# Side-chain chemistry at a nanobody interface with a leucine-rich repeat protein

The target, a leucine-rich repeat protein from Ruminococcus bicirculans, or possibly one domain of it: MNSIFLYVEKNGEITITGLKEGVSDTSIVIPETIDGMPVVEIGPKAFEFSTITDIKIGKNIKKIGEKAFYMCNKLRSVTWSHKCDVIPVGCFFG

The starting binder, a nanobody: QVQLQESGGGLVQAGGSLRLSCAASGSTEPILYMGWYRQAPGKQREFVAISLGGIIIIAGSVKGRFTISRDNAKNTVYLQMNSLEPEDTAVYYCNVYSGGRQYWGQGTQVTVSA

Folding the sequences together gives this model.
């Protein structure tokens, strides 16, 4: 489930930093937790140049870093699970 | 500045369908995205869907039931709502981002009866 992600832990919270080498999945789900800790951030450039087509954003995500989806030319669908007033659209440019 | 004209709301029974539309006019800058939010009485406004440069961003709670589409020649966004549930009852607001600003429509009521 969380076996495809690179991540770091900071103060009991998880930041996704990318996909593991060799991952071919094009539909991915950002988990709500990793090792019992909330996944709260998709880090800068985490999915830069990825071939993903679909991604589901977990409900605990508070921040999506600069250029997280830069040059994701095949990305067509983002499923947003977090309650928010404004989608942070800048991370999708490139 | 940007003027938004929404239509398509109404009363429908559970399991039914509605199609919302929103036409934007008066924009002097490129429209970056168009989409929909909704607000039920006593609840926070929540995201429904936006169309952004060929990318569809959609709330998980409506994925598979709602479809967003956009006609760039008419600066018009549509929300096709299928398999409507009473929990979808809300005022639906058109949302447009242009020139670094968000613009909001007046809202159209969608009521889904059991």

The site ran from target L75 to F93, taking in a strand (S77 to W80), its flanking loops and the helical V89 and F92. With the nanobody numbered sequentially, its CDR2 residues I56 and I58 and framework G60 made backbone hydrogen bonds with target R76, V78 and W80, as neighbouring strands do in a sheet. Binder I50, L52, I55 and I57 rested on hydrophobic target side chains, while L32 and Y33 of CDR1 met target F93 and V89, respectively.

All structures and binding effects here were computed, not measured, and may be mistaken. Each mutant carried swaps in the binder and was compared with the reference, the best design up to that point.

## CDR2 and the target strand

One would expect I55→D + I56→Y to bind much more weakly than the starting design. Binder I55 had lain against target L75, and I56 had paired its backbone with target R76 and V78. The mutant had no reliable pose, so its contacts were unknown. A carboxylate beside leucine may have been costly, though the tyrosine could also have contributed.

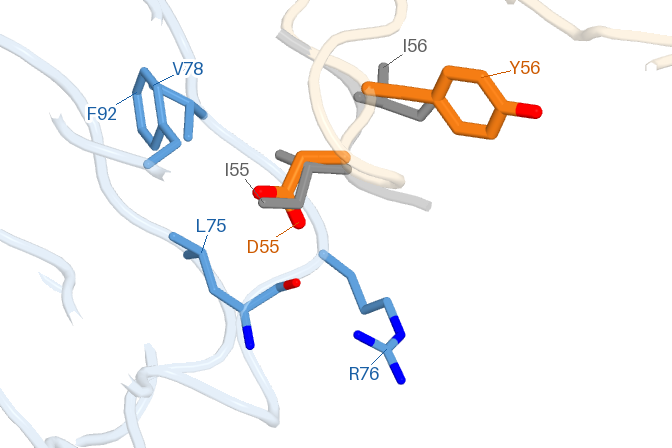
I55→D + I56→Y overlaid on the earlier pose near target L75, R76 and V78, with old side chains gray, new ones orange and target residues blue. These views use one predicted model apiece and draw its polar contacts as dashes; some don't hold up in repeat predictions, and the text doesn't count them.

There was reason to expect that I50→S + I58→F made binding far weaker. Binder I50 had touched target I87, and I58 had hydrogen-bonded to the backbone of target V78 and W80. The mutant could not be placed with confidence. Serine offered less nonpolar surface, and phenylalanine favours strands less than isoleucine does, so either might have mattered.

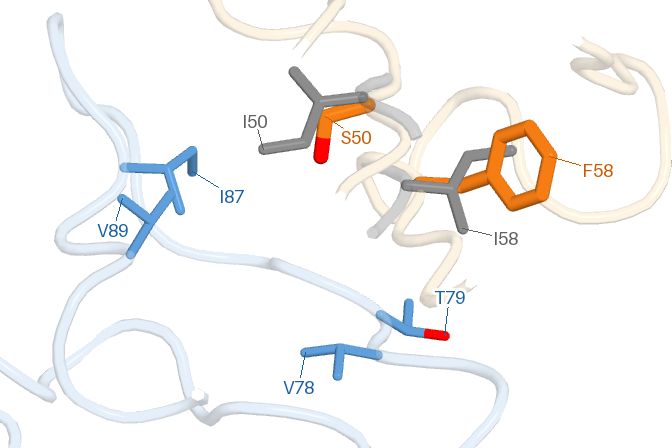
I50→S + I58→F overlaid on the earlier pose beside target V78, T79 and I87.

For L32→K + I57→R, the computed verdict was strongly detrimental. Binder L32 had leaned on target F93, and I57 on the hydrophobic patch of target V78, W80 and F92. No dependable pose emerged. Burying arginine in that patch would have cost it its water without an acidic partner in return, one plausible explanation.

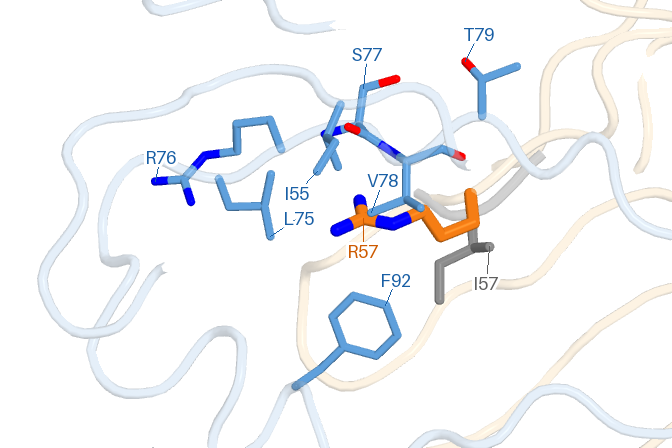
I57→R overlaid on the earlier pose near target V78 and F92.

The model returned severely impaired binding for L52→Q + I57→Y. Binder L52 had covered target V89, close to the patch under I57, and the mutant's placement was uncertain. Both swaps brought polar groups to a greasy surface, which probably suited them poorly.

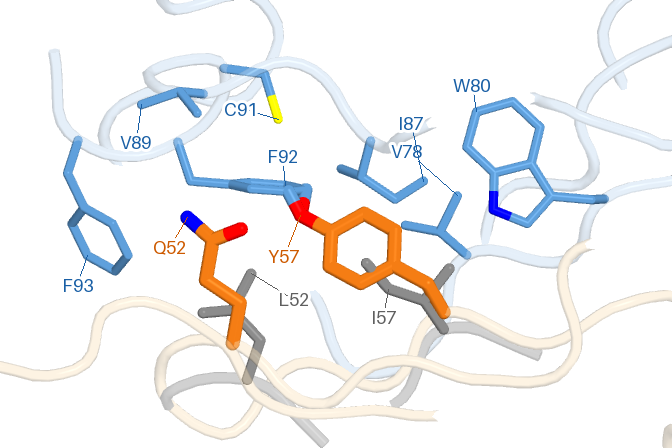
L52→Q + I57→Y with target V78, W80, V89 and F92.

The I57→L + A59→Y form was predicted to grip the target more tightly, and became the reference. Binder L57 kept target W80 and F92 but let go of V78. Where A59 had only grazed target T79 and W80, Y59 reached the loop residues H82 and K83. Binder I58 picked up target T79, while Y37 lost target D85 and Q102 lost target V86. The ring's added reach plausibly helped, although neither swap was tested alone.

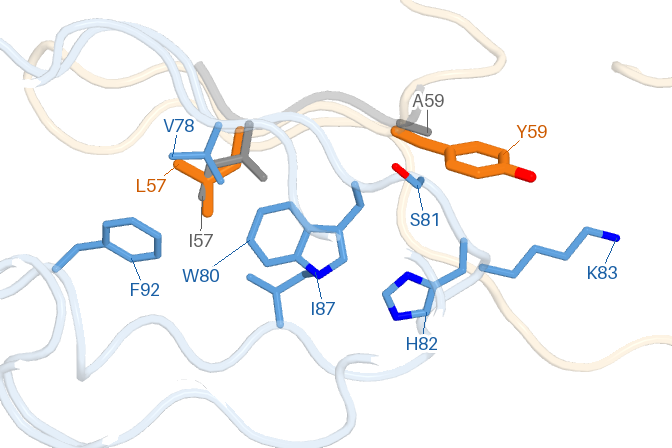
I57→L + A59→Y with target W80, H82, K83 and F92.

I55→F + Y59→K was a large predicted loss for binding, with no trustworthy pose. It replaced the isoleucine on target L75 and the tyrosine on target H82 and K83. Lysine might have been repelled by target K83, or the phenyl ring might have fitted badly at 55.

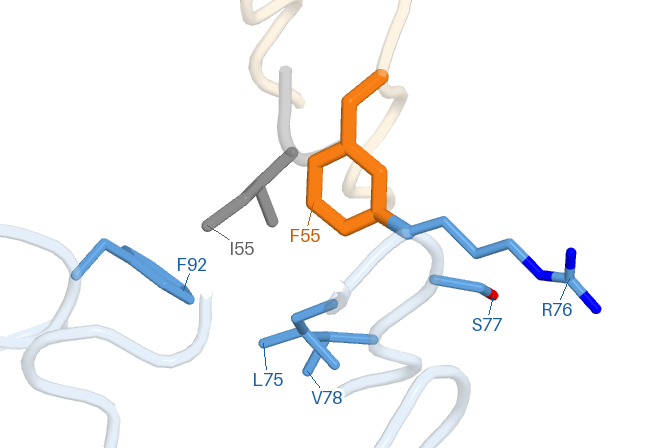
I55→F near target L75, R76 and F92.

## The CDR loops and the target helix

One would expect Y33→V + I55→W to bind far less tightly than the reference. Binder Y33 had rested on target V89 and I55 on target L75, and the mutant's position was left unresolved. Valine may have been too short to replace the tyrosine, or tryptophan too bulky for the isoleucine's place.

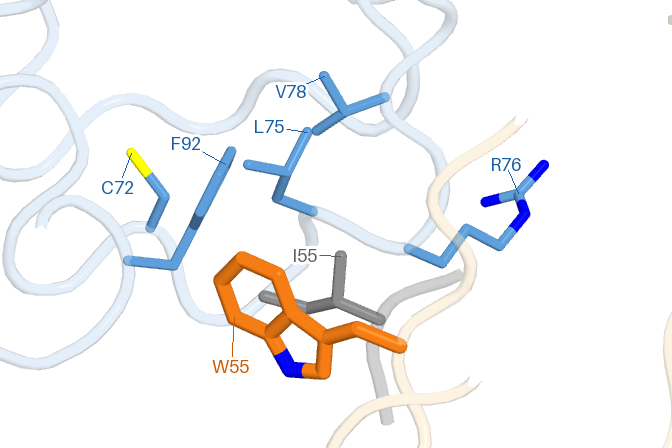
I55→W near target L75, V78 and F92.

There was reason to expect that L32→I + L57→F left binding about the same, so the reference stayed. Binder I32 touched target F93 as leucine had. F57 held on to target F92 and exchanged W80 for V78 and V89, and binder I50 also gained target V89. The patch apparently had room for a nonpolar ring.

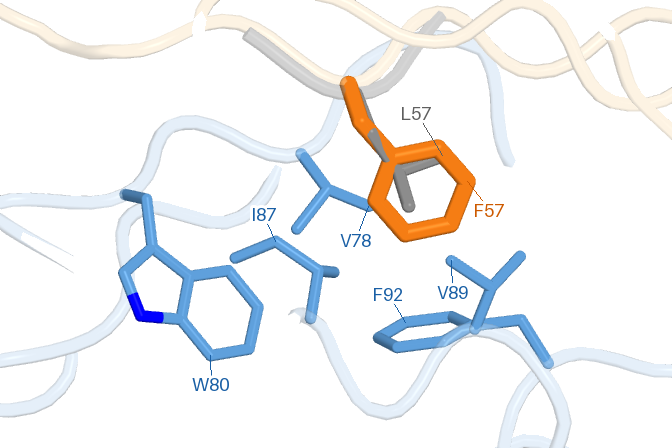
L57→F among target V78, W80, V89 and F92.

For L32→E + G54→Q, the computed verdict was beneficial, and both swaps joined the reference. Binder E32 largely withdrew from target F93, while Y33 and Y97 came to lie against that ring. Q54 rested on target R76, which glycine had hardly reached. The gain may have come from that new contact, from the aromatic packing around target F93, or from both.

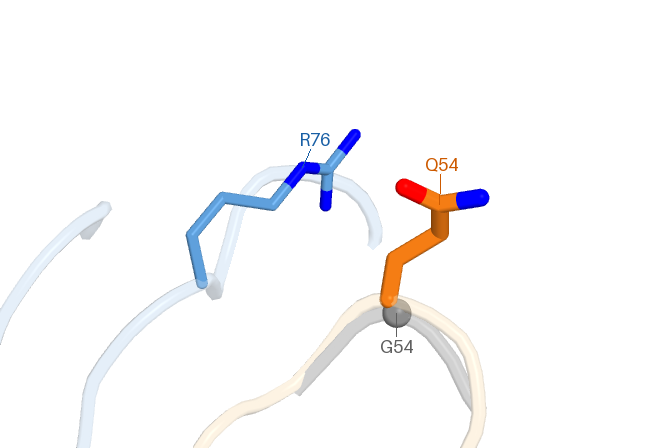
G54→Q beside target R76.

The model gave greatly impaired binding for L52→F + Y59→R. Binder L52, which by then spanned target F92 and F93, kept only F92 as phenylalanine. R59 left target H82 and K83 and just brushed W80. Binder Y33 lost target F93, E46 lost target K83, and Y37 lost its hydrogen bond to the backbone of target I87, despite some new packing by F47 and L57. Both basic residues tried at 59 thus appeared in poor mutants, consistent with repulsion from target K83.

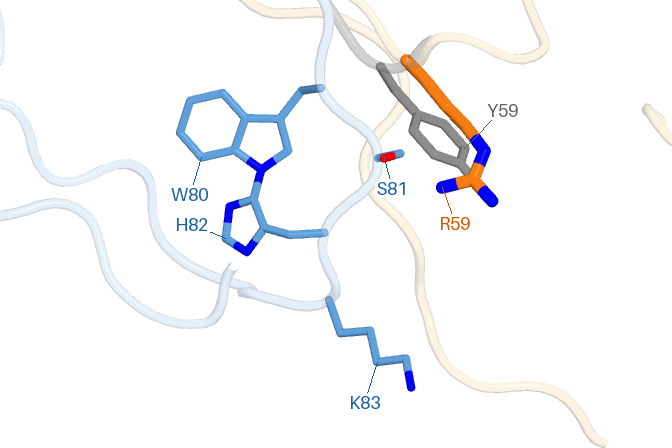
Y59→R near target W80, H82 and K83.

## The paired strands and the CDR3 edge

The I55→V + I58→F form was predicted to grip much less tightly. Binder V55 still touched target L75, and F58 kept its backbone bonds but lost the contact with target T79. Binder L52 shifted from target F92 toward V89, and Y33 lost target F93. With I58→F again in a much poorer mutant, the ring seemed ill suited to this strand, though it was never isolated.

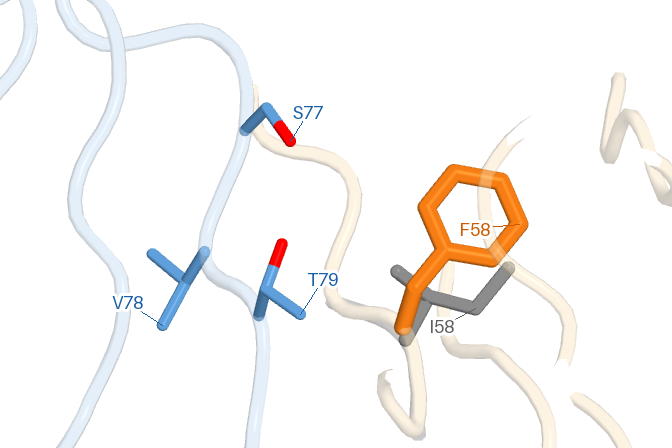
I58→F opposite target S77, V78 and T79.

L57→F + Y97→W was a predicted loss for binding. Binder F57 gave up target W80 and spread over V78, I87, V89 and F92. W97 made no lasting contact where tyrosine had met target F93, and binder Y33 lost that ring too, although Q54 gained a hydrogen bond to target R76. L57→F had earlier appeared in a neutral mutant, which cast more suspicion on the tryptophan.

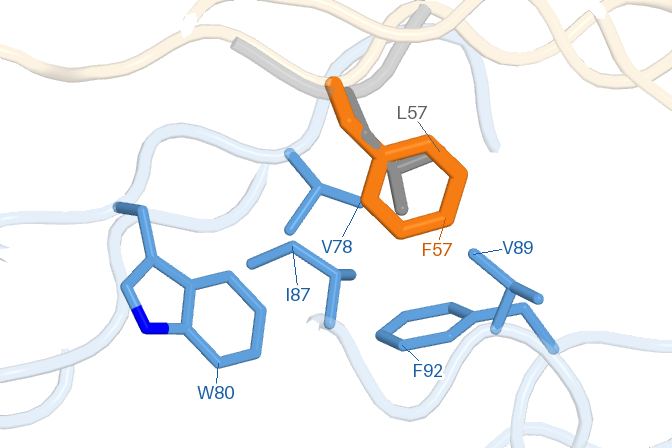
L57→F with target V78, W80, I87, V89 and F92.

One would expect I58→V + Y97→F to bind more weakly than the reference. Binder V58 retained the backbone bonds and target T79, and F97 stayed on target F93. Elsewhere, binder L57 traded target W80 for V78, while F47 gained that tryptophan. The contacts offered no clear explanation.

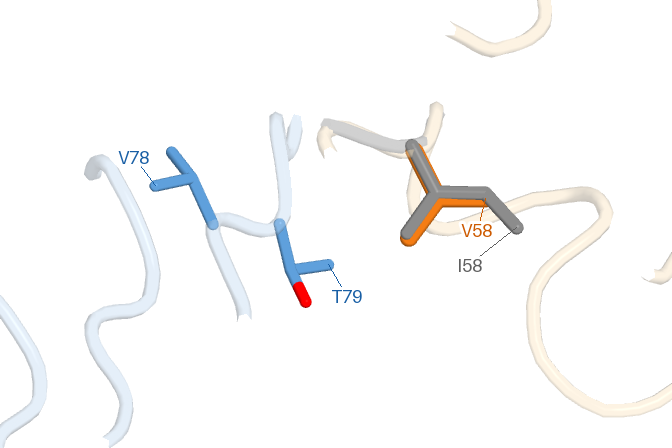
I58→V beside target V78 and T79.

There was reason to expect that I55→S + Y97→R made binding weaker. Binder S55 replaced packing on target L75 with a hydrogen bond to its backbone, and Q54 lost target R76. R97 still lay on target F93. The new bond probably did not repay the lost nonpolar contact.

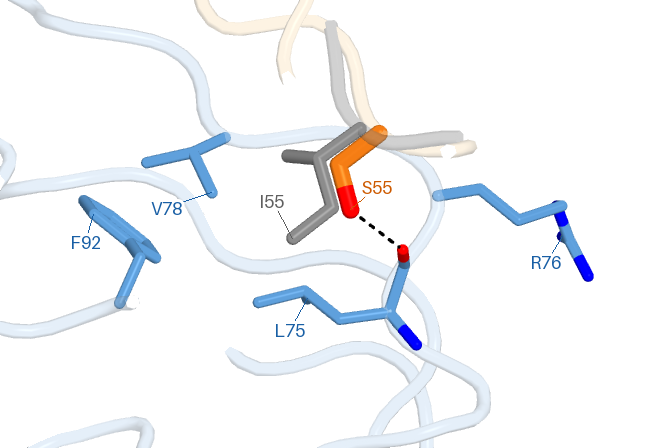
I55→S near target L75 and R76.

For I55→L + Q102→E, the computed verdict was beneficial, and this mutant became the reference. Isoleucine at 55 had touched only target L75, whereas leucine also reached R76, S77 and F92. Binder Y37, I50 and L57 gained target V86, V89 and V78, respectively. Position 102 made no persistent contact before or after. Leucine, branching one carbon farther from the backbone, likely fitted better, though an effect of the added charge could not be excluded.

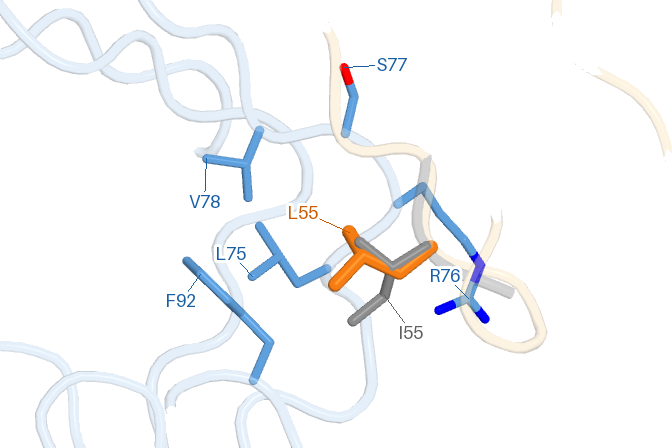
I55→L among target L75, R76, S77 and F92.

The model showed essentially unaltered binding for T28→I + Y97→R, and neither swap was kept. Binder position 28 had no stable contact with the target either way, and R97 only skimmed target F93, on which tyrosine had rested. That contact appeared dispensable here, hinting that serine had caused the loss in I55→S + Y97→R.

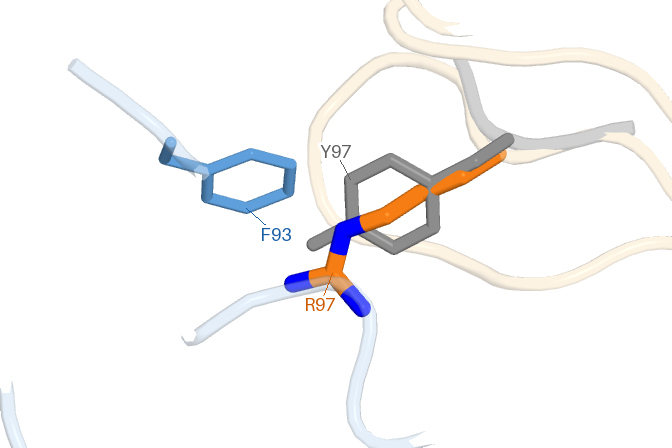
Y97→R near target F93.

The Y33→V + L55→N form was predicted to grip far less tightly, and had no convincing pose. Binder Y33 had covered target V89 and F93, and L55 had bridged target L75 and F92. A shortened side chain at one place and a polar amide at the other probably removed too much hydrophobic contact.

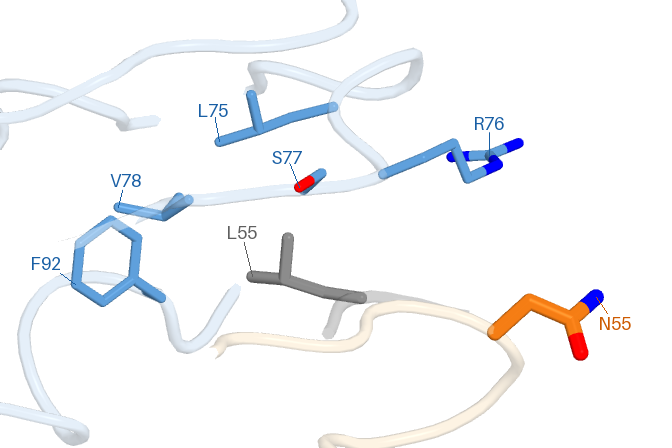
L55→N overlaid on the earlier pose near target L75, R76, S77 and F92.

## The interface as a whole

The best design carried L32→E + G54→Q + I55→L + I57→L + A59→Y + Q102→E. It had a confidently modelled interface and was predicted to bind far better than the start.

Its sequence: QVQLQESGGGLVQAGGSLRLSCAASGSTEPIEYMGWYRQAPGKQREFVAISLGQLILIYGSVKGRFTISRDNAKNTVYLQMNSLEPEDTAVYYCNVYSGGREYWGQGTQVTVSA

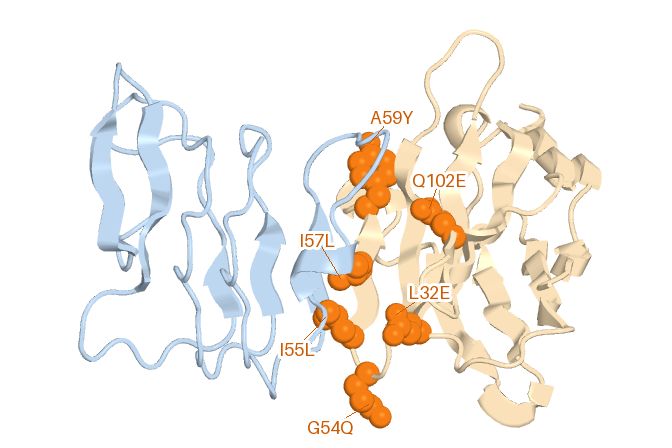
The final complex, with the target pale blue, the binder pale orange and side chains that differ from the start as orange spheres.

The predictions favored a binder whose positions 56, 58 and 60 paired with the backbone of target R76, V78 and W80, with isoleucine at 58. Around that strand they favored aliphatic side chains: I50 on target I87 and V89, L52 on target F92 and F93, L55 between target L75 and F92, and L57 on the patch around target W80, where phenylalanine was tolerated in one setting.

At the edges, they favored tyrosine at 33 against target V89 and F93, tyrosine at 59 against target H82 and K83, and glutamine at 54 beside target R76. Position 32 did not need to be hydrophobic, and no replacement for Y97 appeared in an improved mutant. The binder's framework completed the modelled interface, with Y37, R45 and F47 bonding to the backbone of the target loop, E46 forming a salt bridge with target K83, and K63 bonding to target T79.

Since swaps always came in pairs, the warnings remained inferences. The predictions argued against polar or aromatic residues at 55, arginine or tyrosine at 57, phenylalanine at 58, valine at 33 and a positive charge at 59.